# Tuning a minibinder against 7,8-dihydroneopterin aldolase

The surface this binder covers on 7,8-dihydroneopterin aldolase, a folate-pathway enzyme here from Bacillota, is a patchwork of strands, a helical stretch and loops. The binder has 92 residues and lays two helices across it. Every structure and every binding effect described here is computed, not measured.

Target sequence: MAKIMLNDMEFITKHGACPHEYEFDQKFKVDVFMYTDCVLEAGATDDLSLTINYADAYDVVADIMYGDHVDLLETLAFRIGTDLLNTYAVIDKVKVEVRKMQPPITGFNGTAAVEVTIKR

Starting binder: SLEEPEMEAKLLDYAKIQLEEAEAARDPALTLEQQRSQAELSAEYIQIALVQMPNADDPDFQAIYAKLEAAGDDVEAVIAVLEELISILENR

Backbone model:
């Protein structure tokens, strides 16, 4: 099964449960994998109308990330995945990873991420 | 406005959090790339906060912003600028 990927999308916005996460923006990164066989026919015919416009798909992601504040990375990943499935009937399965680039974990020096896979 | 003193107090608390994160980059268990990345992220987060302040045009904040940009990914330079910001905010 073919997939369309939006990798390493960066969003500077407010999400998270900690007090400073309500007051100040932080950096999130998002990966999206949209599993769809439309890629094969679009590739064979060079026909833009047969594929997903990944600029439009980015707007779906951006509407969630720049939307209302949520406490959980799970909520961001779930909403992005469900909105993509609802927007594009051709998607069979979507995988969404949301990364918080500086989680509020003293001395951790890494990222925290949630990945969801949502099937039609 | 009443919002400026409250937001400066929140910025002070945030600067202390980011100082602690930048100091954690001194950990010798981290690779040089990890240390630099953490310092750069702490600097960037304070720059983002500074431009969101209701008094973002304050000359002290603009000077700190520029110093953070110049410090880049240099752990000790970032720490020094964050300490300067904290001192500025504590003396207001």

At the start, the binder's first helix meets target His20, Glu23 and Phe24 and reaches over to Gln102. Its second helix covers target Ile12, the stretch from Phe24 to Lys27, and Met101 and Gln102. Each candidate is built on the best design so far, called the parent, and compared with it.

## 1. Glu21Ala

So here's the deal with Glu21Ala: it is predicted to bind about as well as the parent. Binder Glu21, in the first helix, rests against target Gln102, which alanine only grazes. That contact seems to be dispensable, and the parent stays.

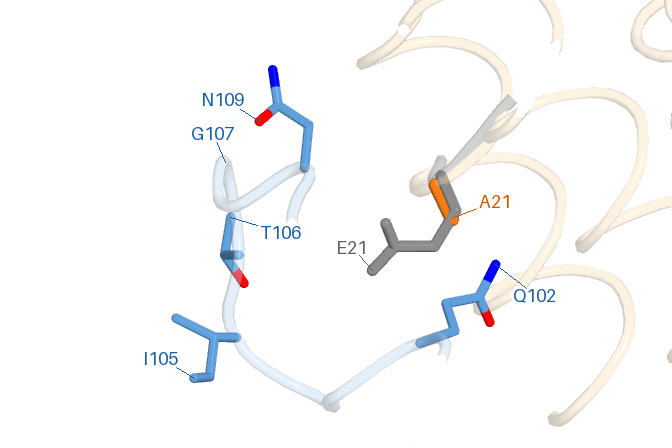
Glu21Ala near target Gln102, Gly107 and Asn109, with the old side chain gray, the new one orange and target residues blue. Dashes in these pictures mark polar contacts in a single prediction; the text goes by what most predictions agree on, which may be fewer bonds.

## 2. Ala49Met

Checked in silico, Ala49Met looks like a downgrade. Binder Ala49, in the second helix, sits against target Phe24, and with methionine there is no reliable model of the complex. The likely reason is that a space suited to a methyl group cannot take a long side chain.

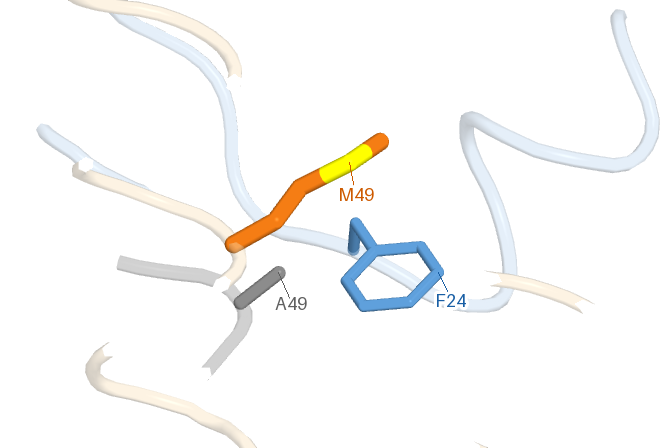
Ala49Met beside target Phe24.

## 3. Glu20Leu/Ala24Thr

For Glu20Leu/Ala24Thr, the predicted consequence for complex formation is essentially none. Both positions are in the binder's first helix. Glu20 only brushes target Thr106, and leucine makes no lasting contact. Threonine's hydroxyl lets position 24 hydrogen-bond to target Asn109, which alanine scarcely reaches. The new bond brings the pair no net gain, so neither mutation is kept.

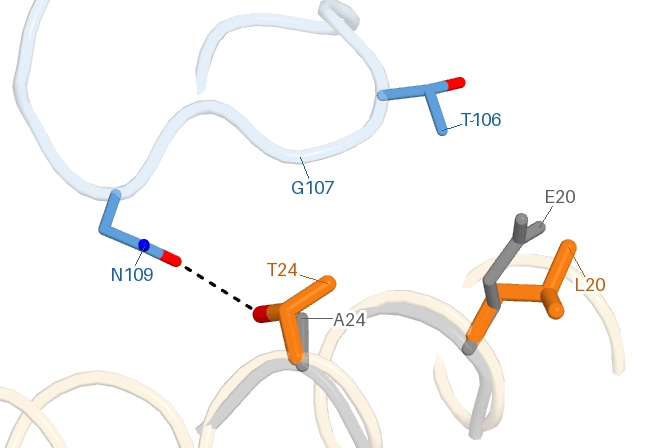
Glu20Leu/Ala24Thr with target Thr106, Gly107 and Asn109.

## 4. Glu44Gly

The computed binding outlook for Glu44Gly is negative. Binder Glu44, in the second helix, forms a salt bridge with target Lys27, and the glycine version cannot be placed on the target with confidence. Glycine removes the charge and also tends to destabilize helices, so either effect could be responsible.

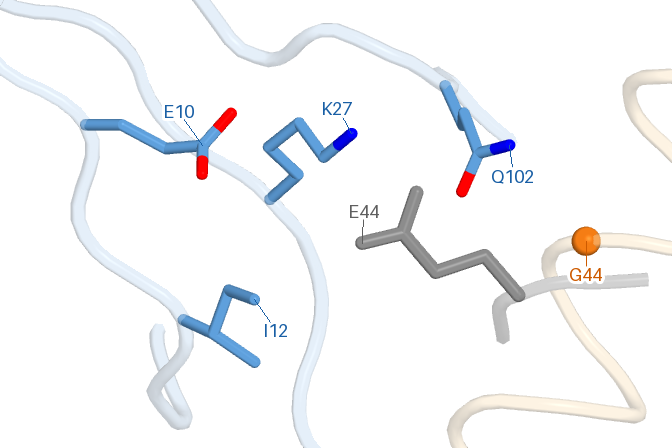
Glu44Gly near target Glu10, Ile12 and Lys27.

## 5. Tyr14Gln

The Tyr14Gln variant's predicted grip is looser than the parent's. Binder Tyr14, in the first helix, lies against the rings of target His20 and Phe24. Glutamine yields no dependable bound structure, probably because a flexible polar chain is a poor substitute for a broad aromatic face.

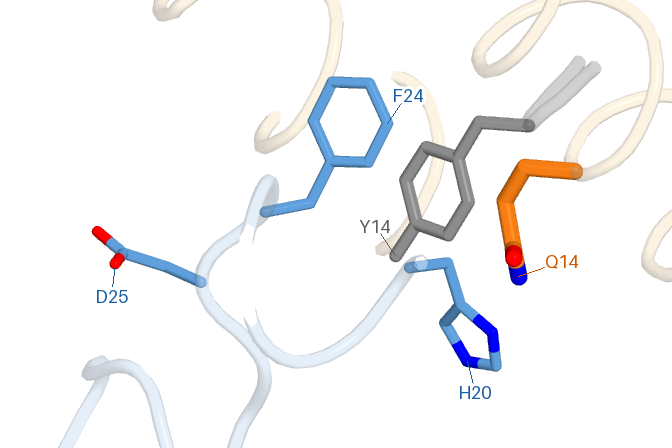
Tyr14Gln with target His20, Phe24 and Asp25.

## 6. Tyr14Phe/Ala24Asn

With Tyr14Phe/Ala24Asn, the deal is that predicted binding improves. Binder Phe14 keeps tyrosine's contacts with target His20 and Phe24, minus the hydroxyl. Binder Asn24, like alanine, hardly reaches target Gly107 and Asn109. Elsewhere, binder Leu41 gains contact with target Lys27, while binder Gln52 loses its packing against target Asp25. This candidate alone cannot apportion the credit, and both mutations go into the new parent.

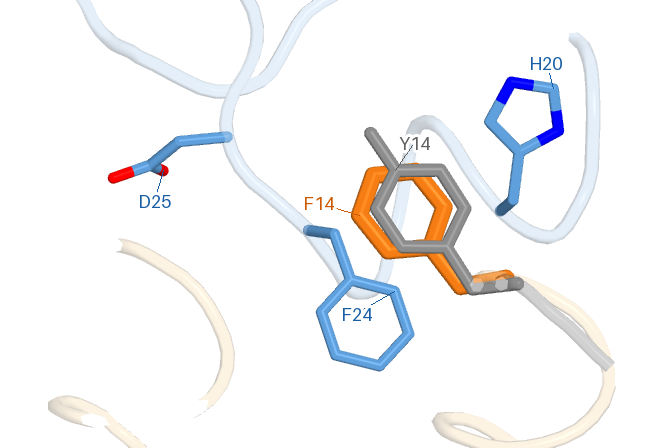
The Tyr14Phe mutation with target His20, Phe24 and Asp25.

## 7. Asn24Leu/Gln52Lys

Run in silico, Asn24Leu/Gln52Lys looks like an upgrade. Binder Leu24 settles against target Gly107 and Asn109, a loop that asparagine only skims. In the second helix, Lys52 turns glutamine's hydrogen bond with target Asp25 into a salt bridge. Binder Met7 and Leu11 lose contact with target Phe24, but fuller packing, complementary charge or both apparently outweigh that. This becomes the parent.

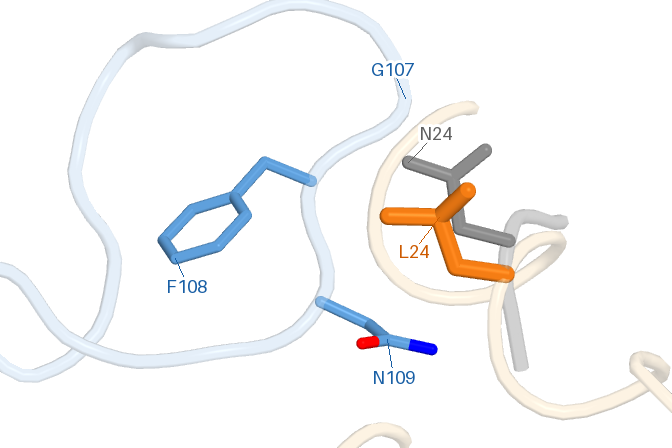
The Asn24Leu mutation with target Gly107, Phe108 and Asn109.

## 8. Glu21Asp

The modelled effect of Glu21Asp on complex formation is a large loss. Aspartate still touches target Gln102, and binder Met7 and Leu11 even return to target Phe24, so the contacts don't explain it. Since alanine was tolerated here in the starting design, the trouble may be aspartate itself, which favors helices less and holds its charge close to the backbone.

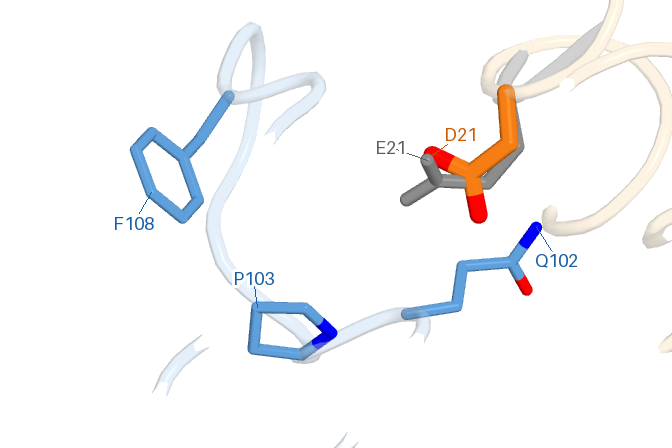
Glu21Asp with target Gln102, Pro103 and Phe108.

## 9. Leu24Tyr/Asp27Glu

Leu24Tyr/Asp27Glu has an unfavorable predicted binding outlook. Binder Tyr24 still lies against target Gly107 and Asn109 and adds a hydrogen bond to the Gly107 backbone. In the binder loop just beyond, Asp27 grazes target Asn109, whereas glutamate has no stable contact. The ring may be too bulky, or the longer acid may suit the loop less well. The extra hydrogen bond does not rescue the pair.

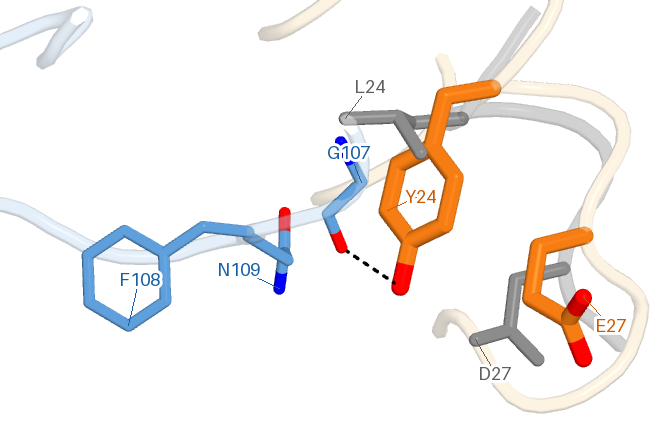
Leu24Tyr/Asp27Glu with target Gly107, Phe108 and Asn109.

## 10. Glu44Asn/Ile48Val

With Glu44Asn/Ile48Val, the expected grip is far looser than before. In the parent, binder Glu44 pairs with target Lys27, despite the like charge of target Glu10 nearby. Binder Ile48, one turn along, covers target Ile12 and Asp25. The candidate gives no trustworthy complex. Losing the charge and trimming the hydrophobic side chain could both matter, and their effects can't be separated here.

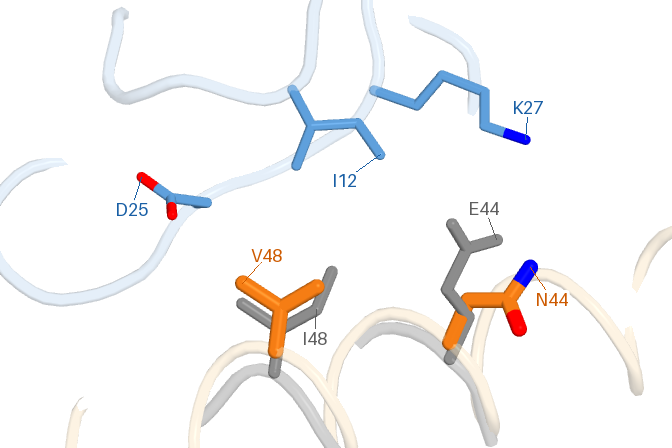
Glu44Asn/Ile48Val with target Ile12, Asp25 and Lys27.

## 11. Tyr45Ser

Here's the story with Tyr45Ser: it is predicted to bind worse. Binder Tyr45, in the second helix, spreads over target Gln26, Lys27 and Gln102 and hydrogen-bonds to the Lys27 backbone. Serine offers just a hydrogen bond to Gln102, and binder Glu21 loses its contact with that residue. A small polar side chain probably leaves this spot underfilled.

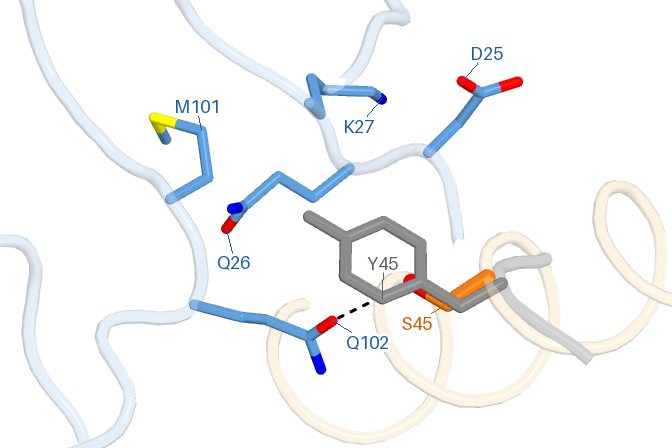
Tyr45Ser with target Gln26, Lys27 and Gln102.

## 12. Phe14Tyr

In silico, Phe14Tyr comes out as a step down. Either ring at this binder position lies against target His20 and Phe24, so the contacts don't distinguish them. Still, this reversal isolates the hydroxyl and suggests that phenylalanine contributed to the gain in candidate 6. Perhaps the hydroxyl gives up water without finding a good partner. Phe14 stays.

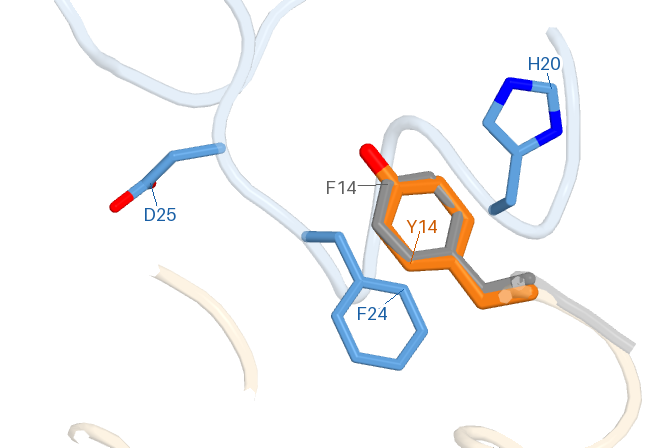
Phe14Tyr with target His20, Phe24 and Asp25.

## 13. Gln18Arg/Leu24Ala

For complex formation, Gln18Arg/Leu24Ala means a large predicted loss. In the first helix, binder Arg18 hydrogen-bonds to target Gln102 just as glutamine does. Binder Ala24 still touches target Gly107, but trades leucine's packing on Asn109 for a hydrogen bond from its own backbone. Binder Glu20 also gains a bond to target Thr106, and binder Met7 and Leu11 regain target Phe24. Leucine's missing bulk or arginine's size and charge may outweigh these additions.

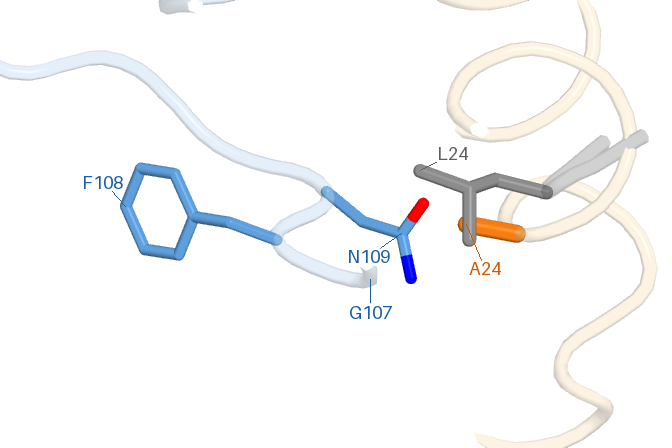
The Leu24Ala mutation with target Gly107, Phe108 and Asn109.

## 14. Phe14Ile/Lys52Ser

The computed outlook for Phe14Ile/Lys52Ser is strongly negative, and no convincing bound arrangement emerges. The binder gives up both the ring that meets target His20 and Phe24 and the charge that pairs with target Asp25. Isoleucine is hydrophobic but branched rather than flat, and serine is short and neutral. Either could account for the drop.

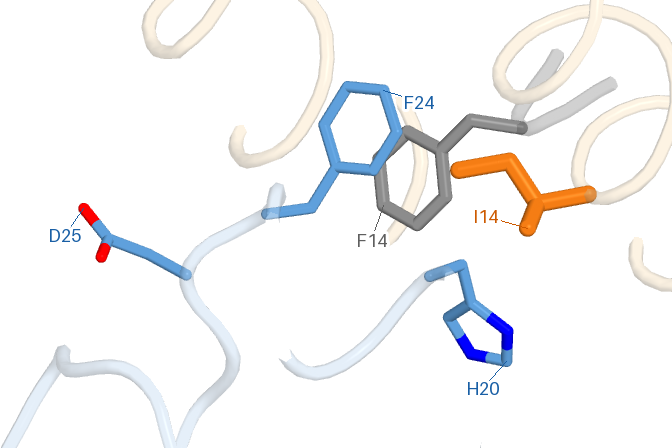
The Phe14Ile mutation with target His20, Phe24 and Asp25.

## 15. Tyr45Leu

The Tyr45Leu variant's modelled grip is tighter than before. Binder Leu45 keeps the contact with target Gln26 but drops tyrosine's contacts with Lys27 and Gln102, including the backbone hydrogen bond. Meanwhile, binder Leu11 regains target Phe24, although that also happens in candidates that fare worse. Taken with the serine result, this suggests the position needs nonpolar bulk, and that compact, helix-friendly leucine fits more easily than tyrosine. It becomes the parent.

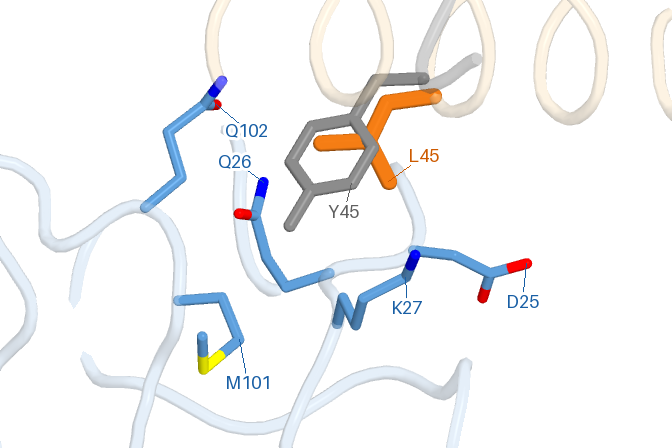
Tyr45Leu with target Gln26, Lys27 and Gln102.

## 16. Leu45Asn/Ala49Val

The deal with Leu45Asn/Ala49Val is much weaker predicted binding, with no credible model of the complex. Asparagine puts a polar amide where binder Leu45 meets target Gln26, and valine adds branching where binder Ala49 meets target Phe24. Both echo earlier single mutations, serine at 45 and methionine at 49, and both suit a helix less well. Neither can be singled out.

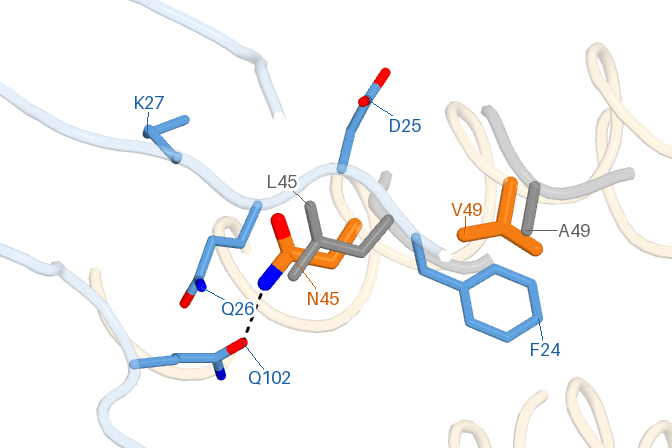
Leu45Asn/Ala49Val with target Phe24, Gln26 and Lys27.

## 17. Glu21Phe/Leu41Asn

Checked computationally, Glu21Phe/Leu41Asn looks like a downgrade. Binder Phe21 rests against target Gln102, as glutamate does. In the second helix, Leu41 spans target Lys27, Met101 and Gln102, while asparagine keeps only Lys27, adding a hydrogen bond to it. Binder Gln38 also gains a bond to the backbone of target Asn109. Lost nonpolar coverage is a plausible cause, though the new ring may contribute. The parent stays.

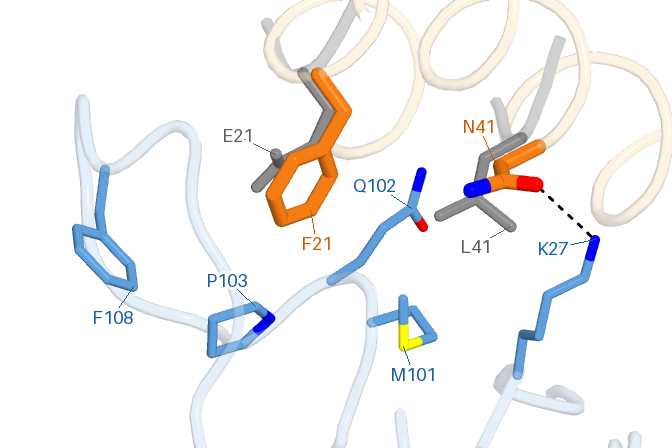
Glu21Phe/Leu41Asn with target Lys27, Met101 and Gln102.

## What this target wants from a binder

The best design is candidate 15, which differs from the start by Tyr14Phe/Ala24Leu/Tyr45Leu/Gln52Lys. It is predicted to bind far better than the starting binder, and its interface is modelled with confidence.

Final binder: SLEEPEMEAKLLDFAKIQLEEAELARDPALTLEQQRSQAELSAELIQIALVKMPNADDPDFQAIYAKLEAAGDDVEAVIAVLEELISILENR

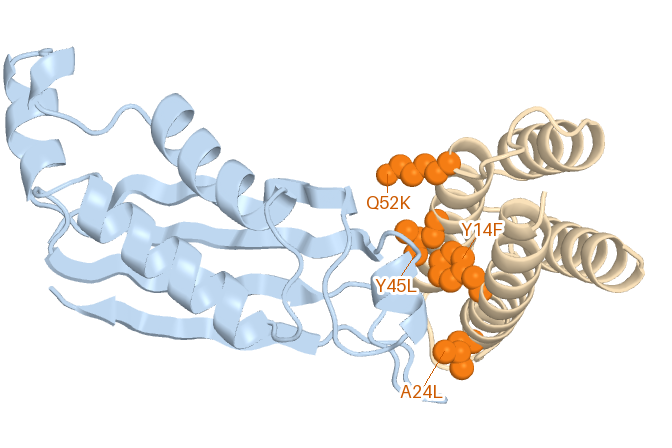
The whole final complex, with the target pale blue, the binder pale orange and the side chains that differ from the start as orange spheres.

Around target His20 and Phe24, the predictions favor an aromatic ring at binder position 14, with phenylalanine ahead of tyrosine, and a small alanine at 49. Facing target Gln26, they favor leucine at 45 over both tyrosine and serine. The best design also has Leu24 against target Gly107 and Asn109, Leu41 against target Met101, and Ile48 against target Ile12, though these positions were only ever changed in pairs.

The favored charge pattern is an acid at binder position 44 for target Lys27 and, on paired evidence, lysine at 52 for target Asp25. Each is retained despite a like charge nearby, target Glu10 and Lys14 respectively. Binder Gln18 and Ser42 hydrogen-bond to target Gln102, and binder Lys10 pairs with target Glu23, but none was tested alone.

The predictions argue against aspartate at binder position 21, glycine at 44, extra bulk at 49, loss of the ring at 14, and small polar residues at 45. They also give little reason to chase hydrogen bonds, since several candidates gain one without improving and Tyr45Leu improves while losing one. On this surface, a well-fitting side chain appears to count for more than additional contacts.